# Substitutions in a minibinder against a HEPN domain-containing protein

The target is a HEPN domain-containing protein from Synechococcales.

Target sequence: MPPSEDAALLMQIVERHLKGMALTMHPDYPDEDWGFSAQQAVEELLKALIVLGDERPPLTHELRPLAAMARQLLSDDLLNLQVYAVEARYRPGPFPLPTSREALRREIEAFQAQVGQQLAAQQRLEQDETA

Starting binder sequence: MSLEEAADAYEELDAELRLIINGDEDAVMTDEDLLAAIEEVADEVKEVVDDDAFDPEIEQIYSDIEDLEPVLEELIEARRQ

Co-folded model of the target and the binder:
Amino acid sequence: MPPSEDAALLMQIVERHLKGMALTMHPDYPDEDWGFSAQQAVEELLKALIVLGDERPPLTHELRPLAAMARQLLSDDLLNLQVYAVEARYRPGPFPLPTSREALRREIEAFQAQVGQQLAAQQRLEQDETA
Amino acid sequence: MSLEEAADAYEELDAELRLIINGDEDAVMTDEDLLAAIEEVADEVKEVVDDDAFDPEIEQIYSDIEDLEPVLEELIEARRQ
Repeated sequence: MPPSEDAALLMQIVERHLKGMALTMHPDYPDEDWGFSAQQAVEELLKALIVLGDERPPLTHELRPLAAMARQLLSDDLLNLQVYAVEARYRPGPFPLPTSREALRREIEAFQAQVGQQLAAQQRLEQDETA
Repeated sequence: MSLEEAADAYEELDAELRLIINGDEDAVMTDEDLLAAIEEVADEVKEVVDDDAFDPEIEQIYSDIEDLEPVLEELIEARRQ
């Protein structure tokens, strides 16, 4: 499949996580569950950038290697979501979020918009290359 | 194996691992049996990942299954101490 079609599948997953995060902003919702969705959104955004570069994303949850491969700079707040990928799912807490849910949502939505612009650009290239 | 079959397999392995972690008497597998089951299911899902068109949902399930192994291995090691 073309890179834009693969990336679009990943962006659908990102949108699903963002919708869930928006519905669970209340602090009584567990940080571990909210943080997992946030970590997944960031992970899938990085994988979308890798796919848009016509590369296969590695099967990993590790944000730092993915960010390096995607050539994407992430804030420390986003990188610190790493603990929610596996550790926070099985170990007792607490695992407090690195910053507020509002701040994390803003950062992730800005990243989503950036990747969406790159996806749209890639779709135009693919349309221009078809006979 | 379908995406639904892979998801169901993951959920069964995860549920059993959580029973073992909590010391729940409802657990039905030994640590060794569960470790072997994780490895077997991971191998089956990996074949689909390697052979099929890009499917990020099944790739996520594969990664989730693979992550069960180090969690269980850490528990086994902790019990020896």

All structures and effects described here are computed predictions, and none has been confirmed by experiment.

## 1. S63K/V71A

The mutant S63K/V71A is predicted to diminish binding greatly, so the starting design remains the parent. In the binder's helix 3, S63 rests against target H61. The longer K63 also reaches target L59 and T60 and forms a salt bridge with E43, but its positive charge lands near target K47. A71, like V71, touches target Y90, though with less nonpolar surface to offer. Repulsion or thinner packing could explain the loss, and the pair does not separate them.

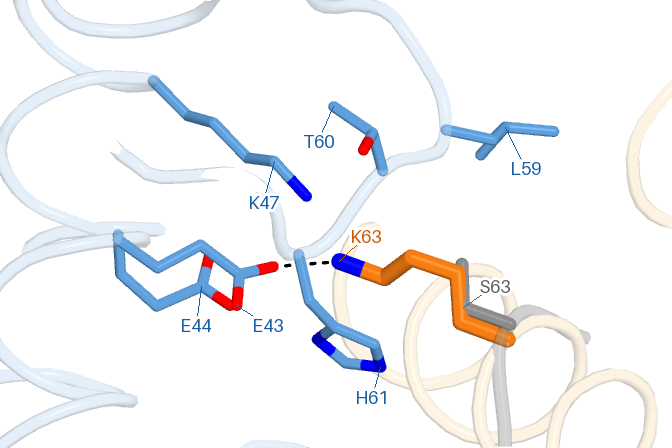
S63K beside target E43, K47, L59 and H61, with the old side chain in gray, the new one in orange and target residues in blue. The close-ups each come from a single predicted structure, whose polar contacts are dashed; the text follows the consensus of the predictions, so the two can differ.

## 2. P56I

P56I is computed to be highly unfavorable. P56, near the start of the binder's helix 3, sits against a hydrophobic patch formed by target L9, L10 and I13. Isoleucine is also nonpolar, yet the mutant cannot be placed reliably on the target. Proline's compact ring or constrained backbone may therefore supply something that hydrophobicity alone does not.

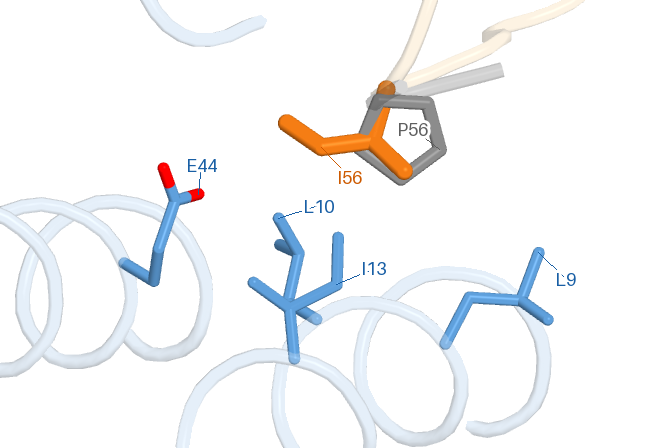
P56I with target L9, L10, I13 and E44.

## 3. R18N/F54W

R18N/F54W comes out far behind in the prediction. In the parent, R18 of helix 1 donates a hydrogen bond to the backbone of target R89 and lies against Y90, while the binder's loop residue F54 contacts target D6 and L10. The mutant's binding geometry is uncertain. Asparagine may be too short to replace arginine, or tryptophan too bulky for the phenylalanine site.

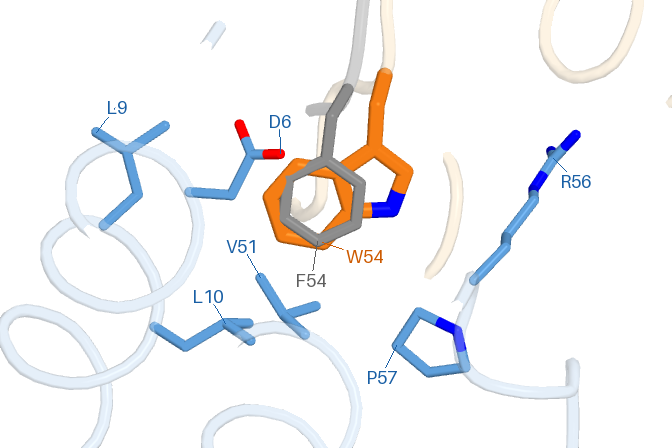
F54W among target D6, L9, L10, V51, R56 and P57.

## 4. E57A/D67S

Together, E57A/D67S are predicted to be very harmful. Both original residues anchor the binder's helix 3: E57 forms a salt bridge with target R16 and touches I13, while D67 hydrogen-bonds to target H61 and touches V86. No dependable arrangement emerges for the mutant. Alanine cannot make the salt bridge and serine has less reach than aspartate, so either substitution could be responsible.

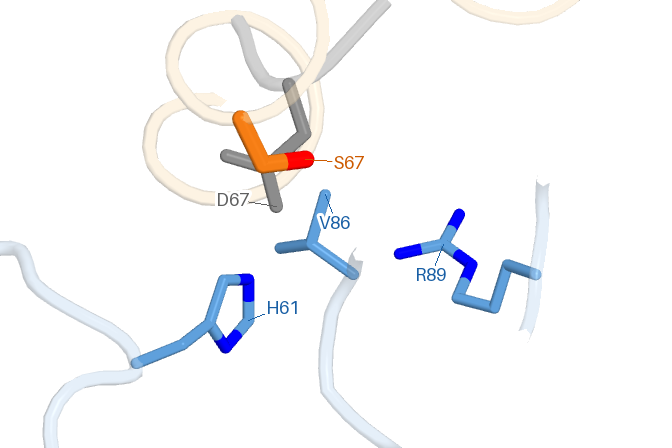
D67S near target H61, V86 and R89.

## 5. I21R/K46R

Predicted binding diminishes sharply with I21R/K46R. The parent sets I21, in helix 1, against target Y90, and K46, in helix 2, against target L59. The mutant's position on the target is too uncertain to assign contacts. K46R preserves charge, whereas I21R replaces a hydrophobic contact with a positive charge in the region of target R89 and R91. That makes I21R the likelier cause, although it is not tested alone.

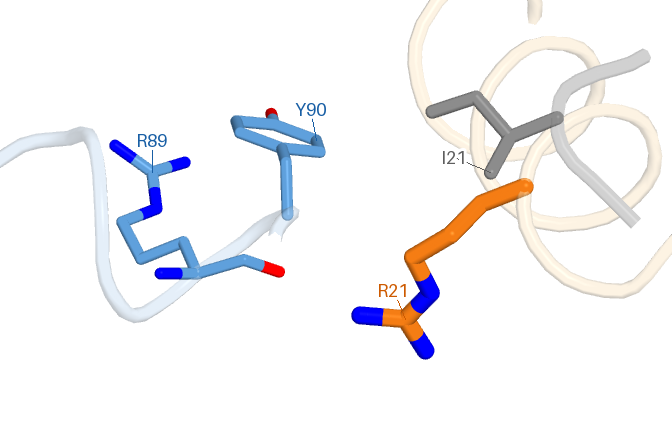
I21R laid onto the parent's pose, with target R89 and Y90.

## 6. K46V/E59G

The prediction puts K46V/E59G far behind the parent. Binder K46 and E59 both contact target L59, and E59 also forms a salt bridge with target R56. V46 makes no lasting contact, and G59 only grazes the leucine. A new contact between binder F54 and target V51 does not compensate. The lost packing and salt bridge probably matter, and glycine may also loosen helix 3.

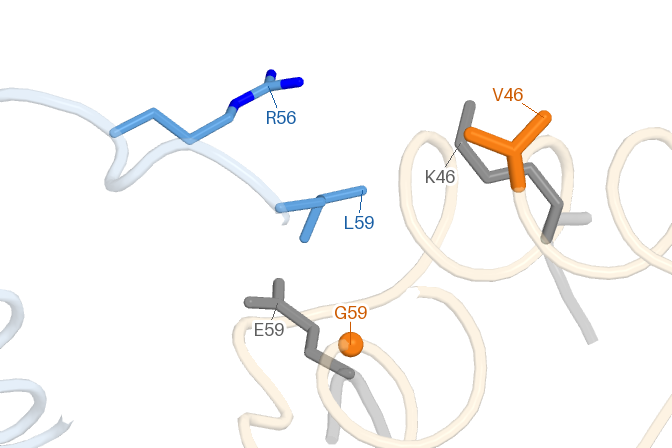
K46V/E59G with target R56 and L59.

## 7. D14K

D14K is predicted to be severely harmful. D14, in the binder's helix 1, hydrogen-bonds to target Y90, and with lysine there the complex has no well-defined arrangement. Lysine's charged amine cannot accept a hydrogen bond, and the tyrosine is flanked by target R89 and R91, so the charge reversal plausibly disturbs both bonding and electrostatics.

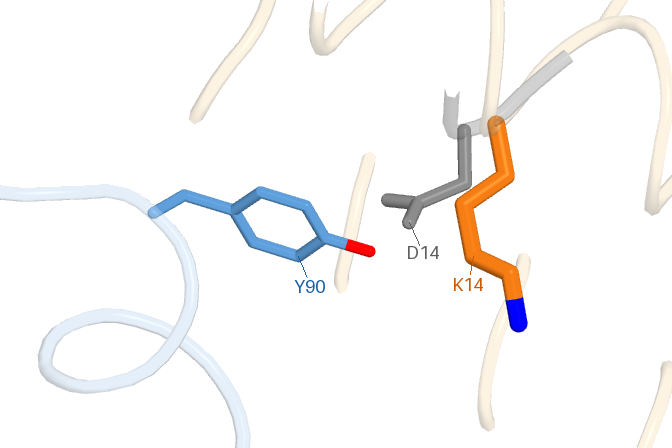
D14K beside target Y90.

## 8. S63N/A78E

S63N/A78E is predicted to boost binding and becomes the parent. N63 keeps the serine's contact with target H61 and adds one with L59, without the charge that lysine brings in mutant 1. Near the end of helix 3, where A78 has no steady partner, E78 forms a salt bridge with target R91. Fuller packing, a wider interface or both may account for the gain.

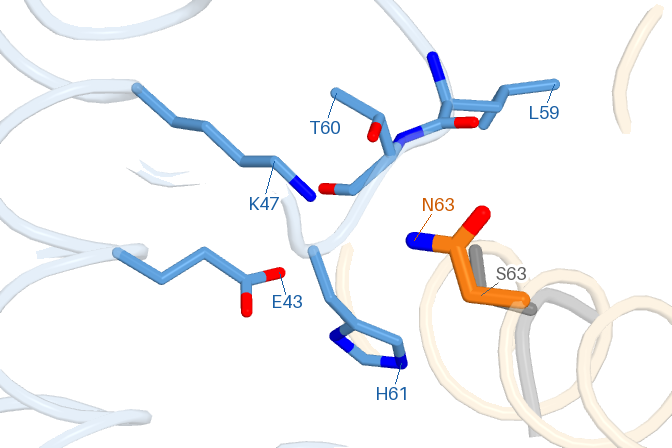
S63N with target E43, K47, L59, T60 and H61.

## 9. V41A

V41A is predicted to be harmless, leaving binding about the same. Neither valine nor alanine at this position in helix 2 makes sustained contact with the target, which fits the neutral result. The substitution is not carried forward.

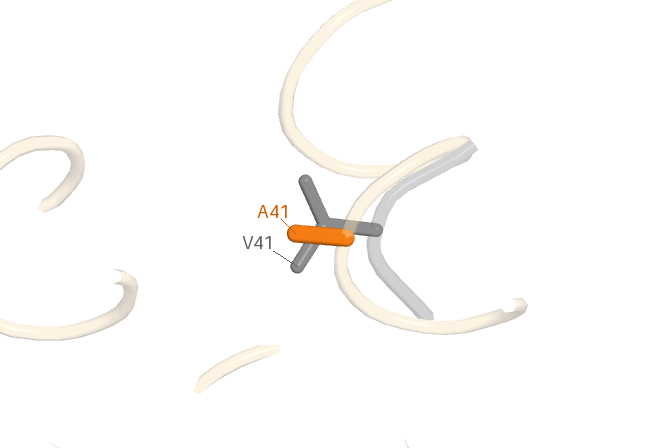
V41A, with no target residue close enough to be drawn.

## 10. D51S/E59D

D51S/E59D is computed to be favorable, and both substitutions pass into the parent. D59 is a methylene shorter than E59 but retains the salt bridge to target R56 and the contact with L59. Loop position 51 has no steady target partner before or after. Elsewhere, binder F54 gains contact with target V51, and binder R18 moves near the like charge of target R89. A subtle change in fit is possible, but the contacts do not clearly explain the gain.

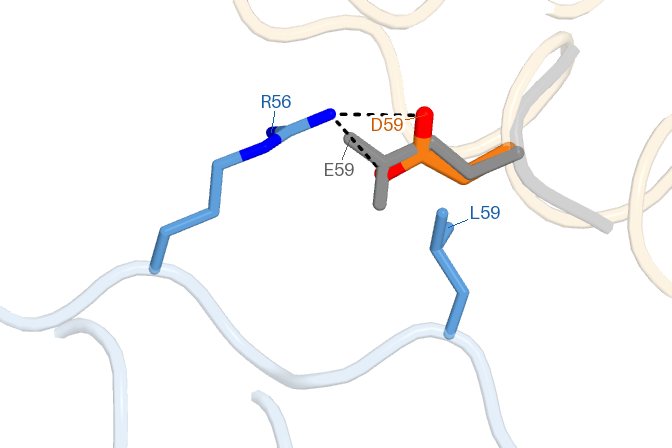
E59D next to target R56 and L59.

## 11. Y62R/V71S

A large loss of binding is predicted for Y62R/V71S. In the parent's helix 3, Y62 lies against target L59 and V71 against target Y90. The mutant yields no trustworthy placement. Both substitutions make a packing residue more polar, which probably suits these surfaces poorly. As in mutant 1, the effect of shrinking V71 cannot be separated from its companion substitution.

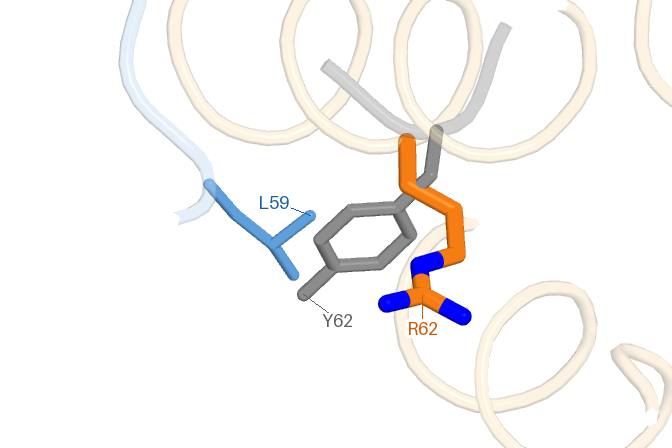
Y62R with target L59.

## 12. R18H/F54I

R18H/F54I is computed to be strongly unfavorable. H18 still touches target Y90 and avoids arginine's like-charge approach to target R89, but loses the hydrogen bond to that residue's backbone. I54 keeps the phenylalanine's contacts with target D6, L10, V51 and P57, and adds R56.

Other contacts shift too. Binder D50 gains a backbone hydrogen bond to target R56, but binder V49 leaves target L59, and binder E57 loses both target I13 and its salt bridge to R16. These losses suggest that the binder seats less well, even though position 54 stays engaged.

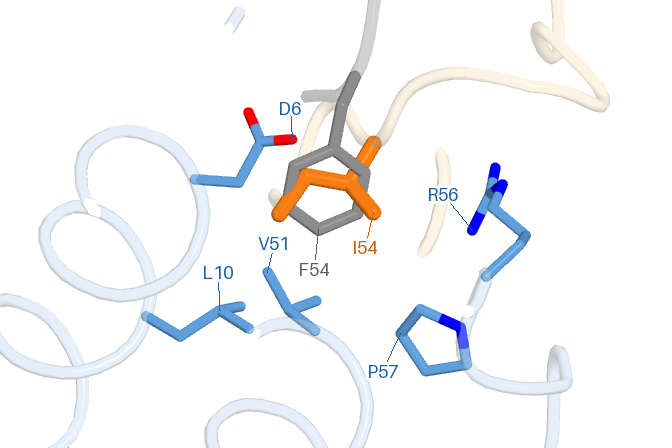
F54I among target D6, L10, V51, R56 and P57.

## 13. V49L/D67N

V49L/D67N falls far behind in the prediction. V49, in helix 2, contacts target L59 and hydrogen-bonds through its backbone to target R56, whereas L49 only brushes them. N67 preserves the aspartate's hydrogen bond to target H61 and its contact with V86. Binder D64 gains a hydrogen bond to target H61, and binder E74 a salt bridge to target R91, without rescuing the mutant. The visible damage points to V49L, though removing the charge at 67 may also contribute.

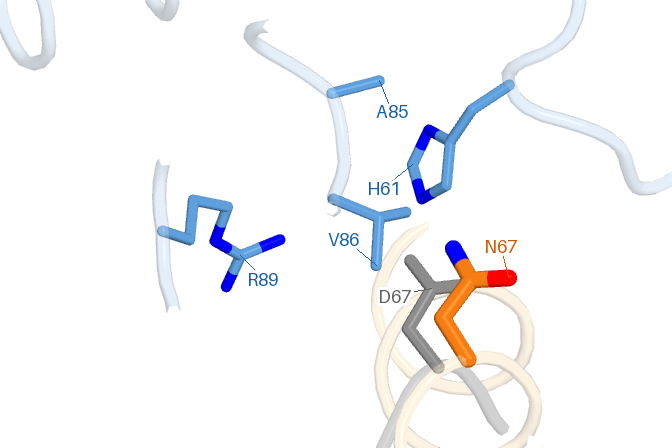
D67N with target H61, A85, V86 and R89.

## 14. Q60N

Q60N is predicted to be helpful and is carried forward. The shorter amide, in helix 3, exchanges a hydrogen bond to target Q40 for one to target E44. Binder D64 also gains a hydrogen bond to target H61, and binder E74 a salt bridge to target R91. Both additions appear in mutant 13 as well, so they do not guarantee improvement. Here the benefit may come from bonding to a charged acceptor while the rest of the interface holds.

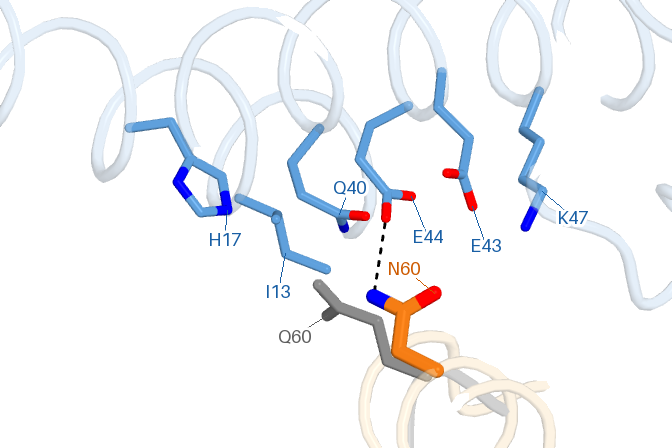
Q60N near target Q40, E43, E44 and K47.

## 15. N60V/N63D

N60V/N63D is predicted to diminish binding substantially. V60 cannot make the asparagine's hydrogen bond and only skims target Q40 and E44. N63 touches target L59, T60 and H61; D63 stays against L59 and H61, hydrogen-bonds to the T60 backbone and forms a salt bridge with target K47, but lies close to the negative E43.

Binder K46 also loses target L59, binder F54 loses target V51, and binder D59 loses its salt bridge to target R56. Read with mutant 1, this suggests that either charge at position 63 meets a repelling neighbor, although neither is tested alone.

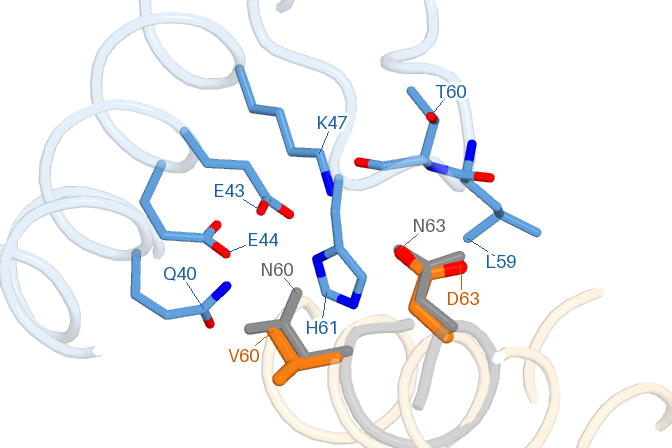
N60V/N63D with target Q40, E43, E44, K47, L59, T60 and H61.

## 16. Y10E

Y10E comes out about level in the prediction and is not kept. Y10, in helix 1, hydrogen-bonds to target R89 and Y90, while E10 makes only glancing contact with R89. Binder D64 also loses its hydrogen bond to target H61. These bonds may contribute little, or attraction between glutamate and the nearby arginine may offset their loss.

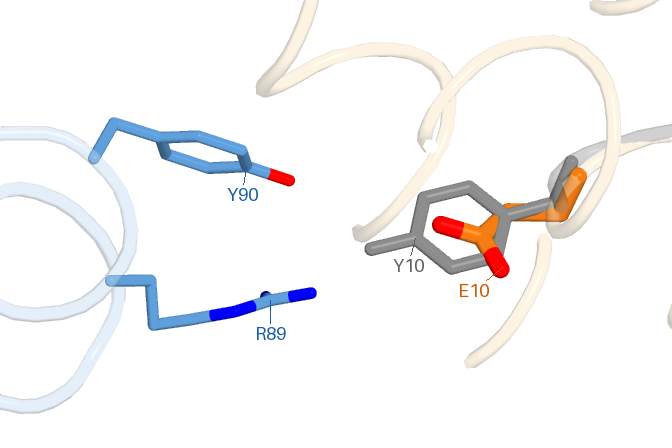
Y10E beside target R89 and Y90.

## The final design and what the target favors

The best design carries D51S/E59D/Q60N/S63N/A78E. It comes out far ahead of the start in the prediction, with a confidently modelled interface.

Final binder sequence: MSLEEAADAYEELDAELRLIINGDEDAVMTDEDLLAAIEEVADEVKEVVDSDAFDPEIDNIYNDIEDLEPVLEELIEERRQ

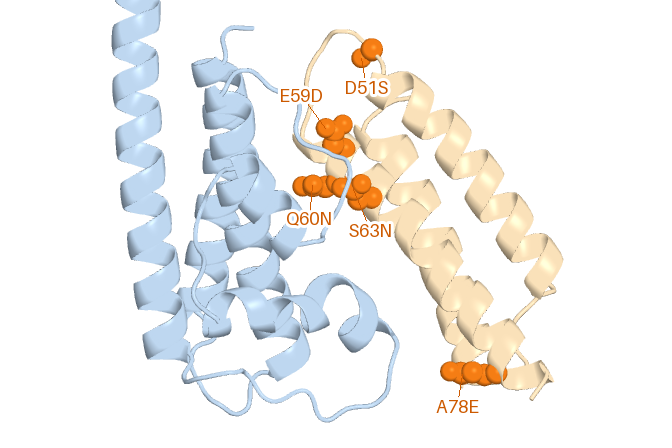
The final complex, with the target in pale blue, the binder in pale orange and side chains that differ from the start as orange spheres.

The predictions favor a binder whose helix 3 carries most of the interface. The clearest preferences, from single substitutions, are proline at 56 against target L9, L10 and I13, asparagine at 60 bonding to target E44, and aspartate over lysine at 14 beside target Y90.

Paired substitutions give less certain guidance. They favor retaining the packing of binder K46, V49 and Y62 around target L59, of I21 and V71 around target Y90, and of F54 near target L10, along with the hydrogen bond from binder R18. A neutral amide suits position 63, near the opposite charges of target E43 and K47. Acidic side chains are favored at 57 for target R16, at 59 for R56, at 67 for H61 and at 78 for R91.

The predictions argue against new positive charge near target R89 to R91, either charge at binder position 63, and glycine at 59. They also advise caution with seemingly conservative hydrophobic swaps at binder positions 49 and 54, whereas positions 10 and 41 tolerate the substitutions tried.